The starting design is an 89-residue minibinder that rests two helices against loops and strands of the CUB domain of the Caenorhabditis elegans zinc metalloproteinase nas-29.

Target sequence: CGGYLNAEETTRRFDITIRQSTTTRSKTCVYHIKAPEGKRIIIDILKIDSKCIEGCWQDGLELKMKKDFRPVGYRFCCPESSRRKVISEGNMVPFMVFSKEHDFSVSFEYSFVST

Starting design: GLTEEDIELIFNTAFDASEKLYKNGKKKALKKAAKIIQKLQDAYFGDDDYKKFVKYAKKLLRLLEKEKELKDMMKSKEMKRLYKKVMRQ

Helix 1 runs past the target's Pro71, Val72 and Trp57, while helix 2 lies against its Glu54, Gly55, Lys66, Tyr74 and Arg75. All structures, and the effect of every change, are computed rather than measured.

The first design makes the change E8N in helix 1, where the binder's Glu8 rests on the target's Pro71. It comes out far ahead in the prediction and becomes the working design. Asn8 keeps that contact and hydrogen-bonds to the target's Val72 backbone, while the binder's Glu4 gains a salt bridge to target Arg70. The short, neutral amide probably suits the backbone better than a carboxylate.

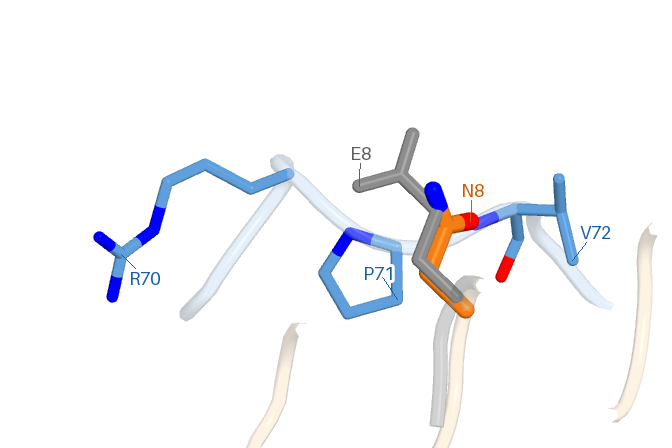
E8N beside target Arg70, Pro71 and Val72, with the old side chain gray, the new one orange and target residues blue. Each close-up shows one of several predicted models, with close polar atoms joined by dashes; the discussion ignores those that don't recur across predictions.

Y22E replaces a helix 1 tyrosine lying against the target's Ile53 and Trp57. The change is predicted to be very damaging and is dropped. Glu22 touches and hydrogen-bonds to Trp57 but loses Ile53, suggesting that this hydrophobic patch needs the ring's broad surface.

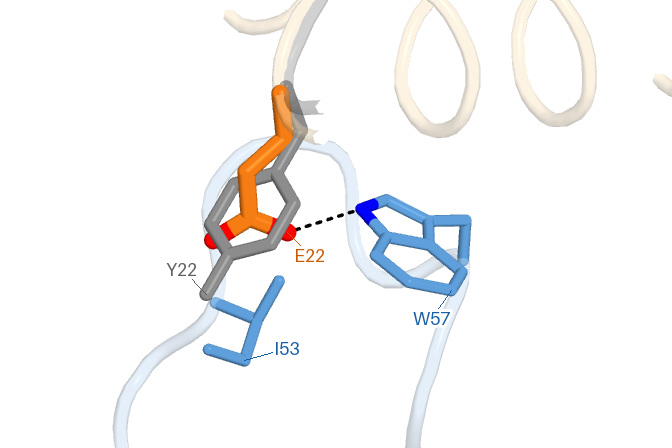
Y22E with target Ile53 and Trp57.

In helix 2, F45L alters a phenylalanine that covers the target's Lys66, Gly73 and Tyr74. This design falls far behind in the prediction. The binder can no longer be placed reliably, so a need for the flat ring is only an inference.

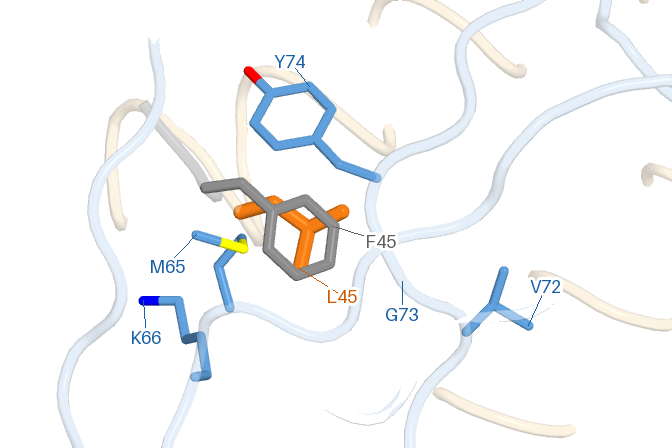
F45L near target Lys66, Gly73 and Tyr74.

S18K+D42E changes both helices. Ser18 grazes the target's Glu54, Gly55 and Trp57, and Asp42 hydrogen-bonds to its Tyr74 and pairs with its Arg84. The combination is predicted to be severely damaging. No dependable binding arrangement emerges, and neither change can be blamed alone.

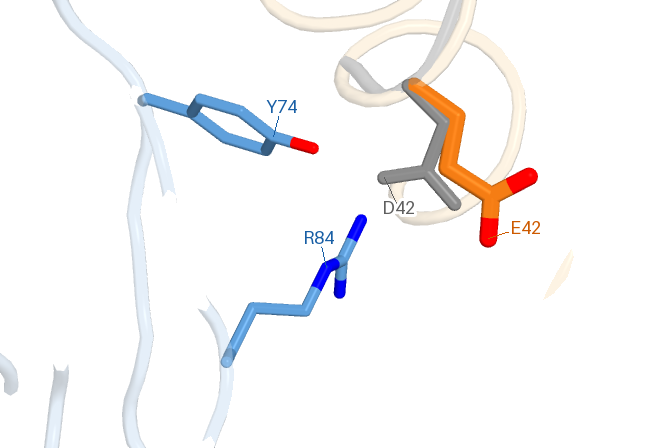
D42E with target Tyr74 and Arg84, the variant overlaid on the earlier pose.

F45E puts an acid in place of the ring that covers target Lys66, Gly73 and Tyr74. It comes out behind in the prediction, so Phe45 stays. Glu45 keeps Lys66 and Tyr74 but loses Gly73. New contacts from binder Gln38 to target Tyr74 and from binder Tyr44 to target Pro71 apparently do not make up for the missing ring.

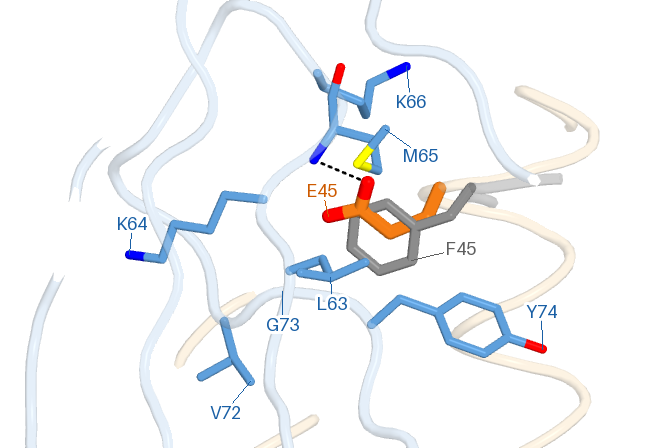
F45E among target residues including Lys66, Gly73 and Tyr74.

E19M replaces a helix 1 glutamate that leans on the target's Trp57 and forms a salt bridge with its Lys100. The prediction puts this design far behind. Met19 touches both residues but cannot pair charges. Losses elsewhere may also matter: the binder's Glu4, Tyr22 and Leu30 give up interactions with target Arg70, Ile53 and Glu54, respectively.

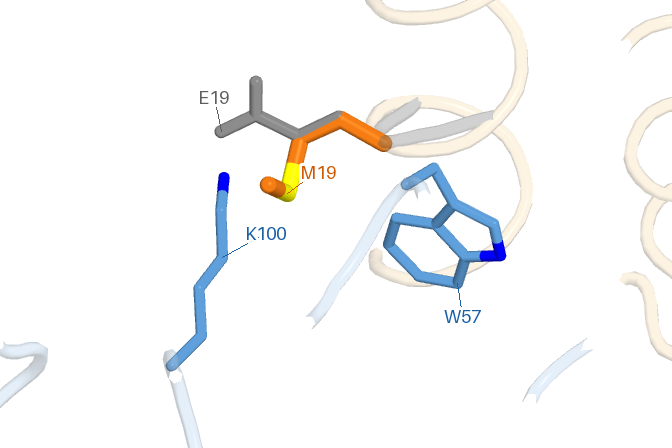
E19M with target Trp57 and Lys100, the old binder overlaid on the new pose.

F15I+G46E alters Phe15 in helix 1, which contacts the target's Val72 and Arg75, and Gly46 in helix 2, which only brushes its Tyr74. The pair is predicted to be advantageous, and both changes enter the working design. Ile15 sits against target Trp57 and Arg75, while Glu46 hydrogen-bonds to Tyr74 and forms a salt bridge with target Arg84. The repacking, the added polar contacts or both could be responsible.

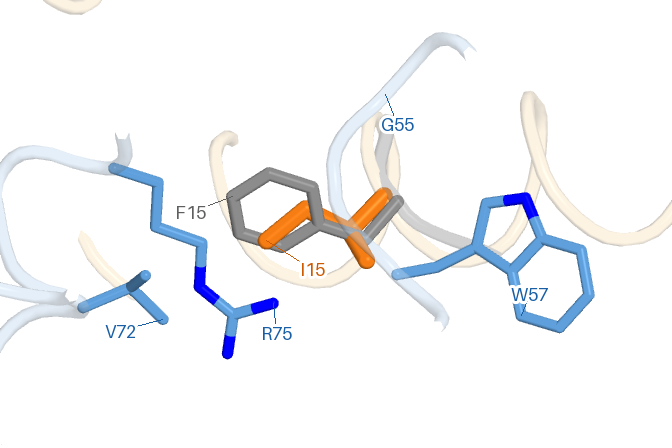
F15I with target Gly55, Trp57, Val72 and Arg75.

Q41W replaces a helix 2 glutamine that lies on the target's Tyr74 and Arg75 and hydrogen-bonds to the latter's backbone. It is predicted to be highly damaging. Trp41 meets target Arg75 and Met96, the hydrogen bond disappears and the binder shifts, probably because the indole cannot fit where the amide does.

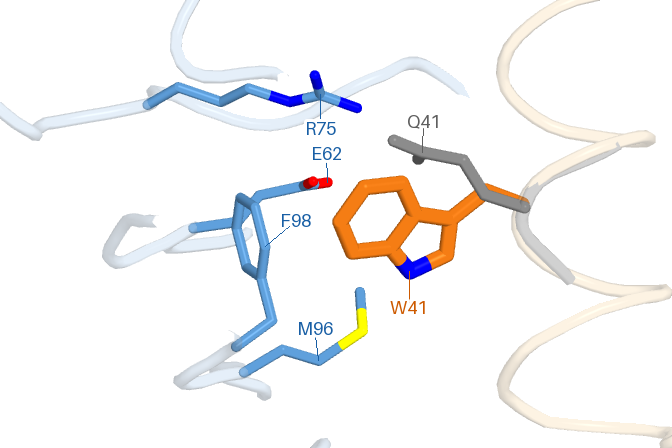
Q41W near target Arg75 and Met96, the old binder overlaid on the new pose.

I15Y places a ring where the binder's Ile15 touches target Trp57 and Arg75. The change is predicted to be tolerated, with no clear gain, so Ile15 stays. Tyr15 keeps only Arg75. The binder's Glu4 and Glu46 gain packing while its Asp42 loses its bonds to target Tyr74 and Arg84, and these effects may cancel.

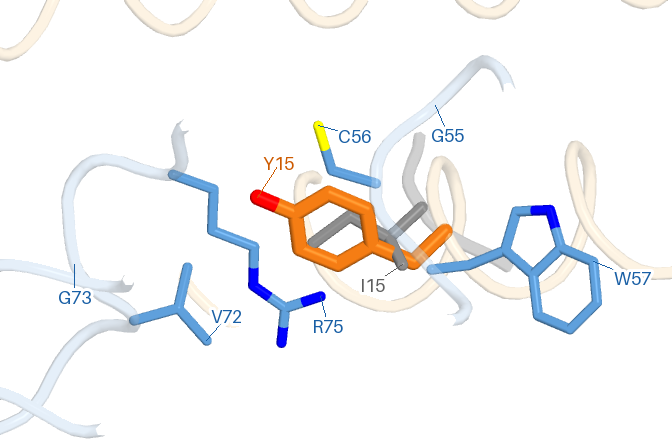
I15Y near target Trp57, Val72 and Arg75.

N8F exchanges the asparagine that contacts target Pro71 and bonds to the Val72 backbone. This design trails far behind in the prediction. Phe8 lies against target Arg70 and Pro71, but its side chain cannot hydrogen-bond, supporting the idea that the backbone bond matters more here than bulk.

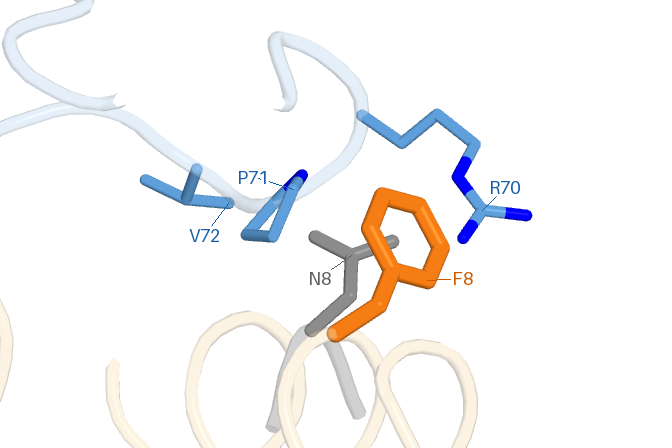
N8F with target Arg70, Pro71 and Val72.

E19W+L30N changes Glu19, which now touches only the target's Trp57, and Leu30 in helix 2, which rests on its Glu54. Together they are predicted to be very damaging. Trp19 bonds to the Trp57 backbone and contacts target Trp57, Gln58 and Lys100, and Asn30 moves to Trp57. However, the binder's Tyr22 and Lys23 lose target Ile53 and Trp57, respectively, and its Tyr44 loses a backbone hydrogen bond to target Lys66. These losses may outweigh the gains.

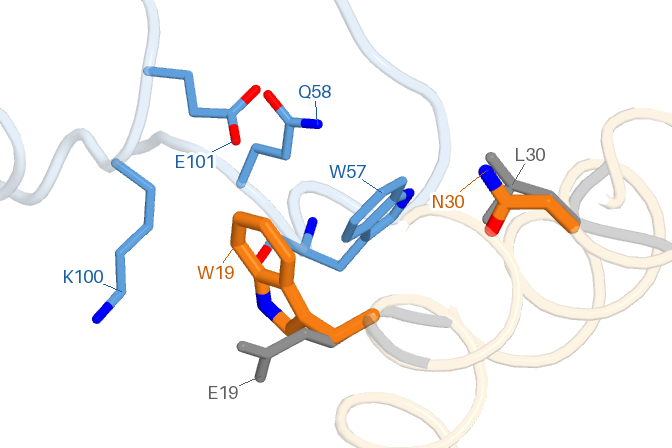
E19W+L30N near target Trp57, Gln58 and Lys100, the old binder overlaid on the new pose.

S18Y changes the helix 1 serine that sits at the edge of contact with target Glu54, Gly55 and Trp57. The design lands far behind in the prediction. With no reliable placement there are no contacts to interpret, though this result and the one for S18K+D42E both fit a shortage of room.

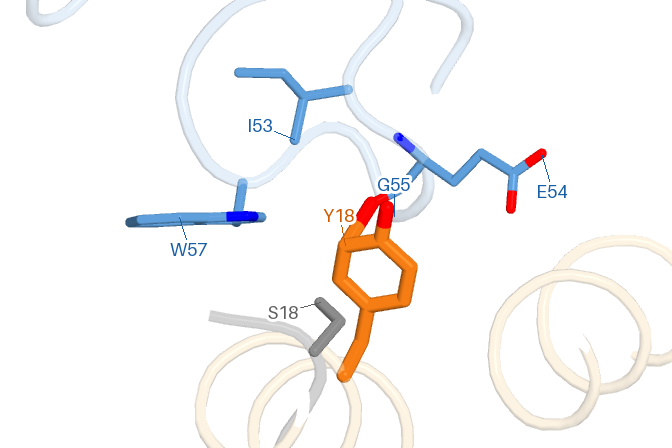
S18Y with target Ile53, Glu54, Gly55 and Trp57.

E19W+I37T replaces Glu19, on the target's Trp57, and Ile37 of helix 2, which skims its Gly55. The pair is predicted to be damaging and is set aside. Thr37 settles against Gly55, and Trp19 again bonds to the Trp57 backbone, now also reaching target Glu101. Despite further gains nearby, the binder's Ile15, Tyr22 and Lys23 each lose a contact, suggesting that helix 1 seats less well.

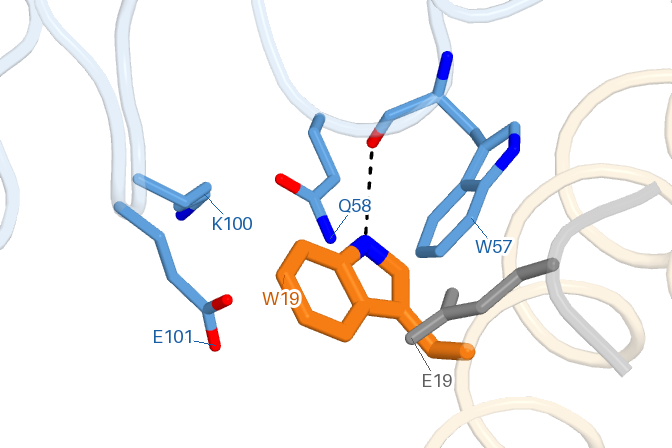
E19W with target Trp57, Gln58, Lys100 and Glu101.

E4I changes a glutamate early in helix 1 that pairs with the target's Arg70 and lies against its like-charged Asp68. It comes out ahead in the prediction and joins the working design. Ile4 nestles against target Asp68, Arg70 and Pro71. Relief of the repulsion and added nonpolar contact probably outweigh the lost salt bridge.

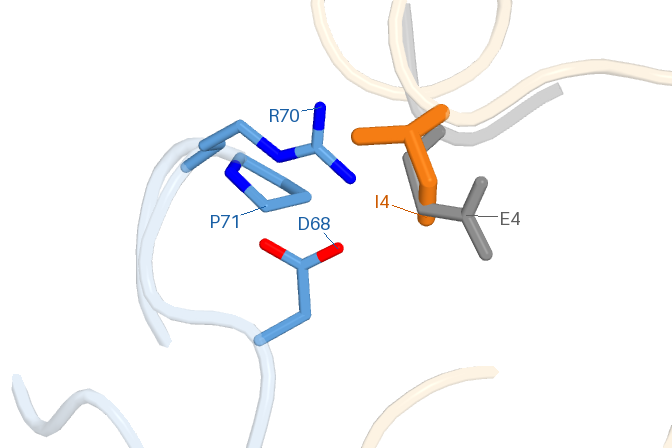
E4I with target Asp68, Arg70 and Pro71.

E19D shortens the glutamate resting on target Trp57. The change is predicted to be strongly damaging. Asp19 keeps Trp57 and forms a salt bridge with target Lys100, so charge alone seems insufficient. The binder's Ile15 trades target Trp57 and Arg75 for Val72, and its Tyr22 loses target Ile53. That loss accompanies every replacement of Glu19 and may be the common cause.

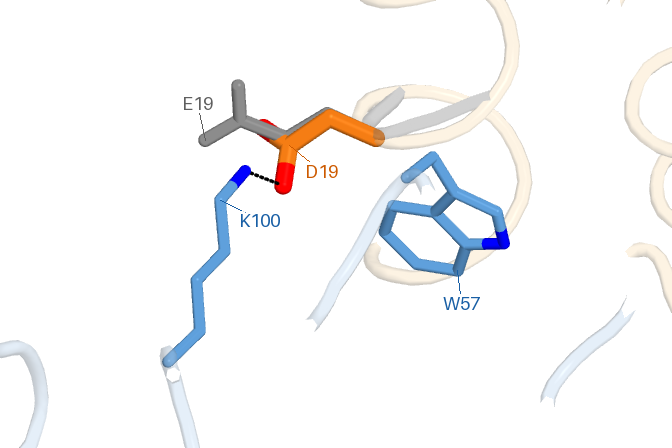
E19D with target Trp57 and Lys100, the old binder overlaid on the new pose.

A34I enlarges a helix 2 alanine that touches the target's Glu54. The design comes out behind in the prediction. Ile34 retains the contact, but the binder's Leu30, Ile37 and Gln41 lose their packing against target Glu54, Gly55 and Arg75, respectively, as though the branched side chain props the helix away.

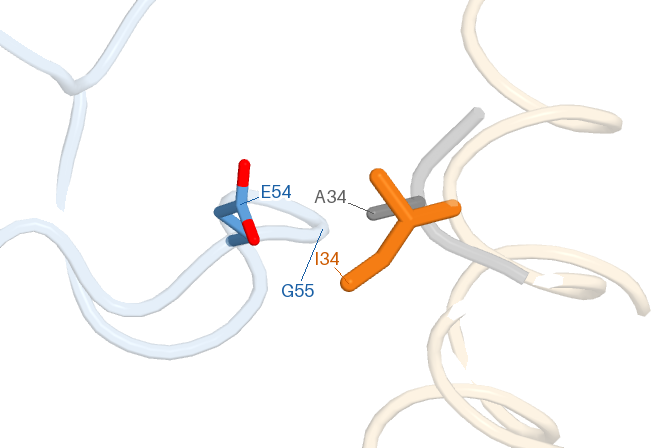
A34I with target Glu54 and Gly55.

The best design overall carries E4I+N8 in place of the two early glutamates of helix 1, together with the paired changes at positions 15 and 46, making it E4I+E8N+F15I+G46E in full. It comes out far ahead of the starting design in the prediction, with a confidently modelled interface.

Final design: GLTIEDINLIFNTAIDASEKLYKNGKKKALKKAAKIIQKLQDAYFEDDDYKKFVKYAKKLLRLLEKEKELKDMMKSKEMKRLYKKVMRQ

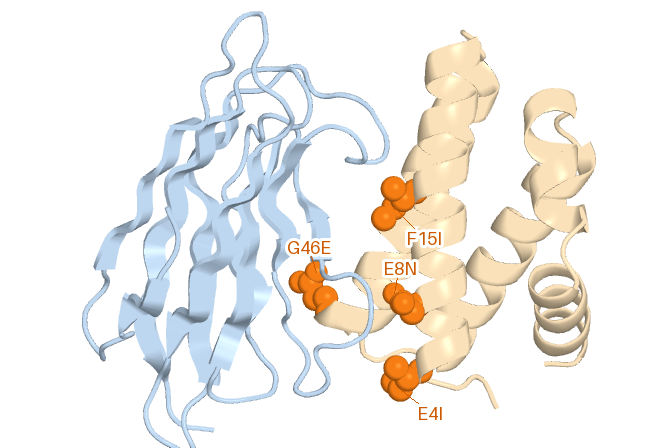
The final complex, with the target pale blue, the binder pale orange and side chains that differ from the start as orange spheres.

On helix 1 of the binder, the predictions favor nonpolar isoleucine over an acid at position 4, beside target Asp68, and a small amide at 8 for the target's Val72 backbone. Around target Ile53 and Trp57, they favor a small residue at 18, glutamate at 19 and an aromatic ring at 22. Position 15 accepts isoleucine or tyrosine.

On helix 2, they favor alanine at 34, glutamine at 41 for the target's Arg75 backbone, and phenylalanine at 45 over its Gly73. Acids at 42 and 46 complement target Tyr74 and Arg84, although neither is tested alone. The changes to avoid are added bulk at 8, 18, 34 or 41, removal of the rings at 22 and 45, and replacements at 19 that gain local contacts while drawing the binder's Tyr22 off the target's Ile53.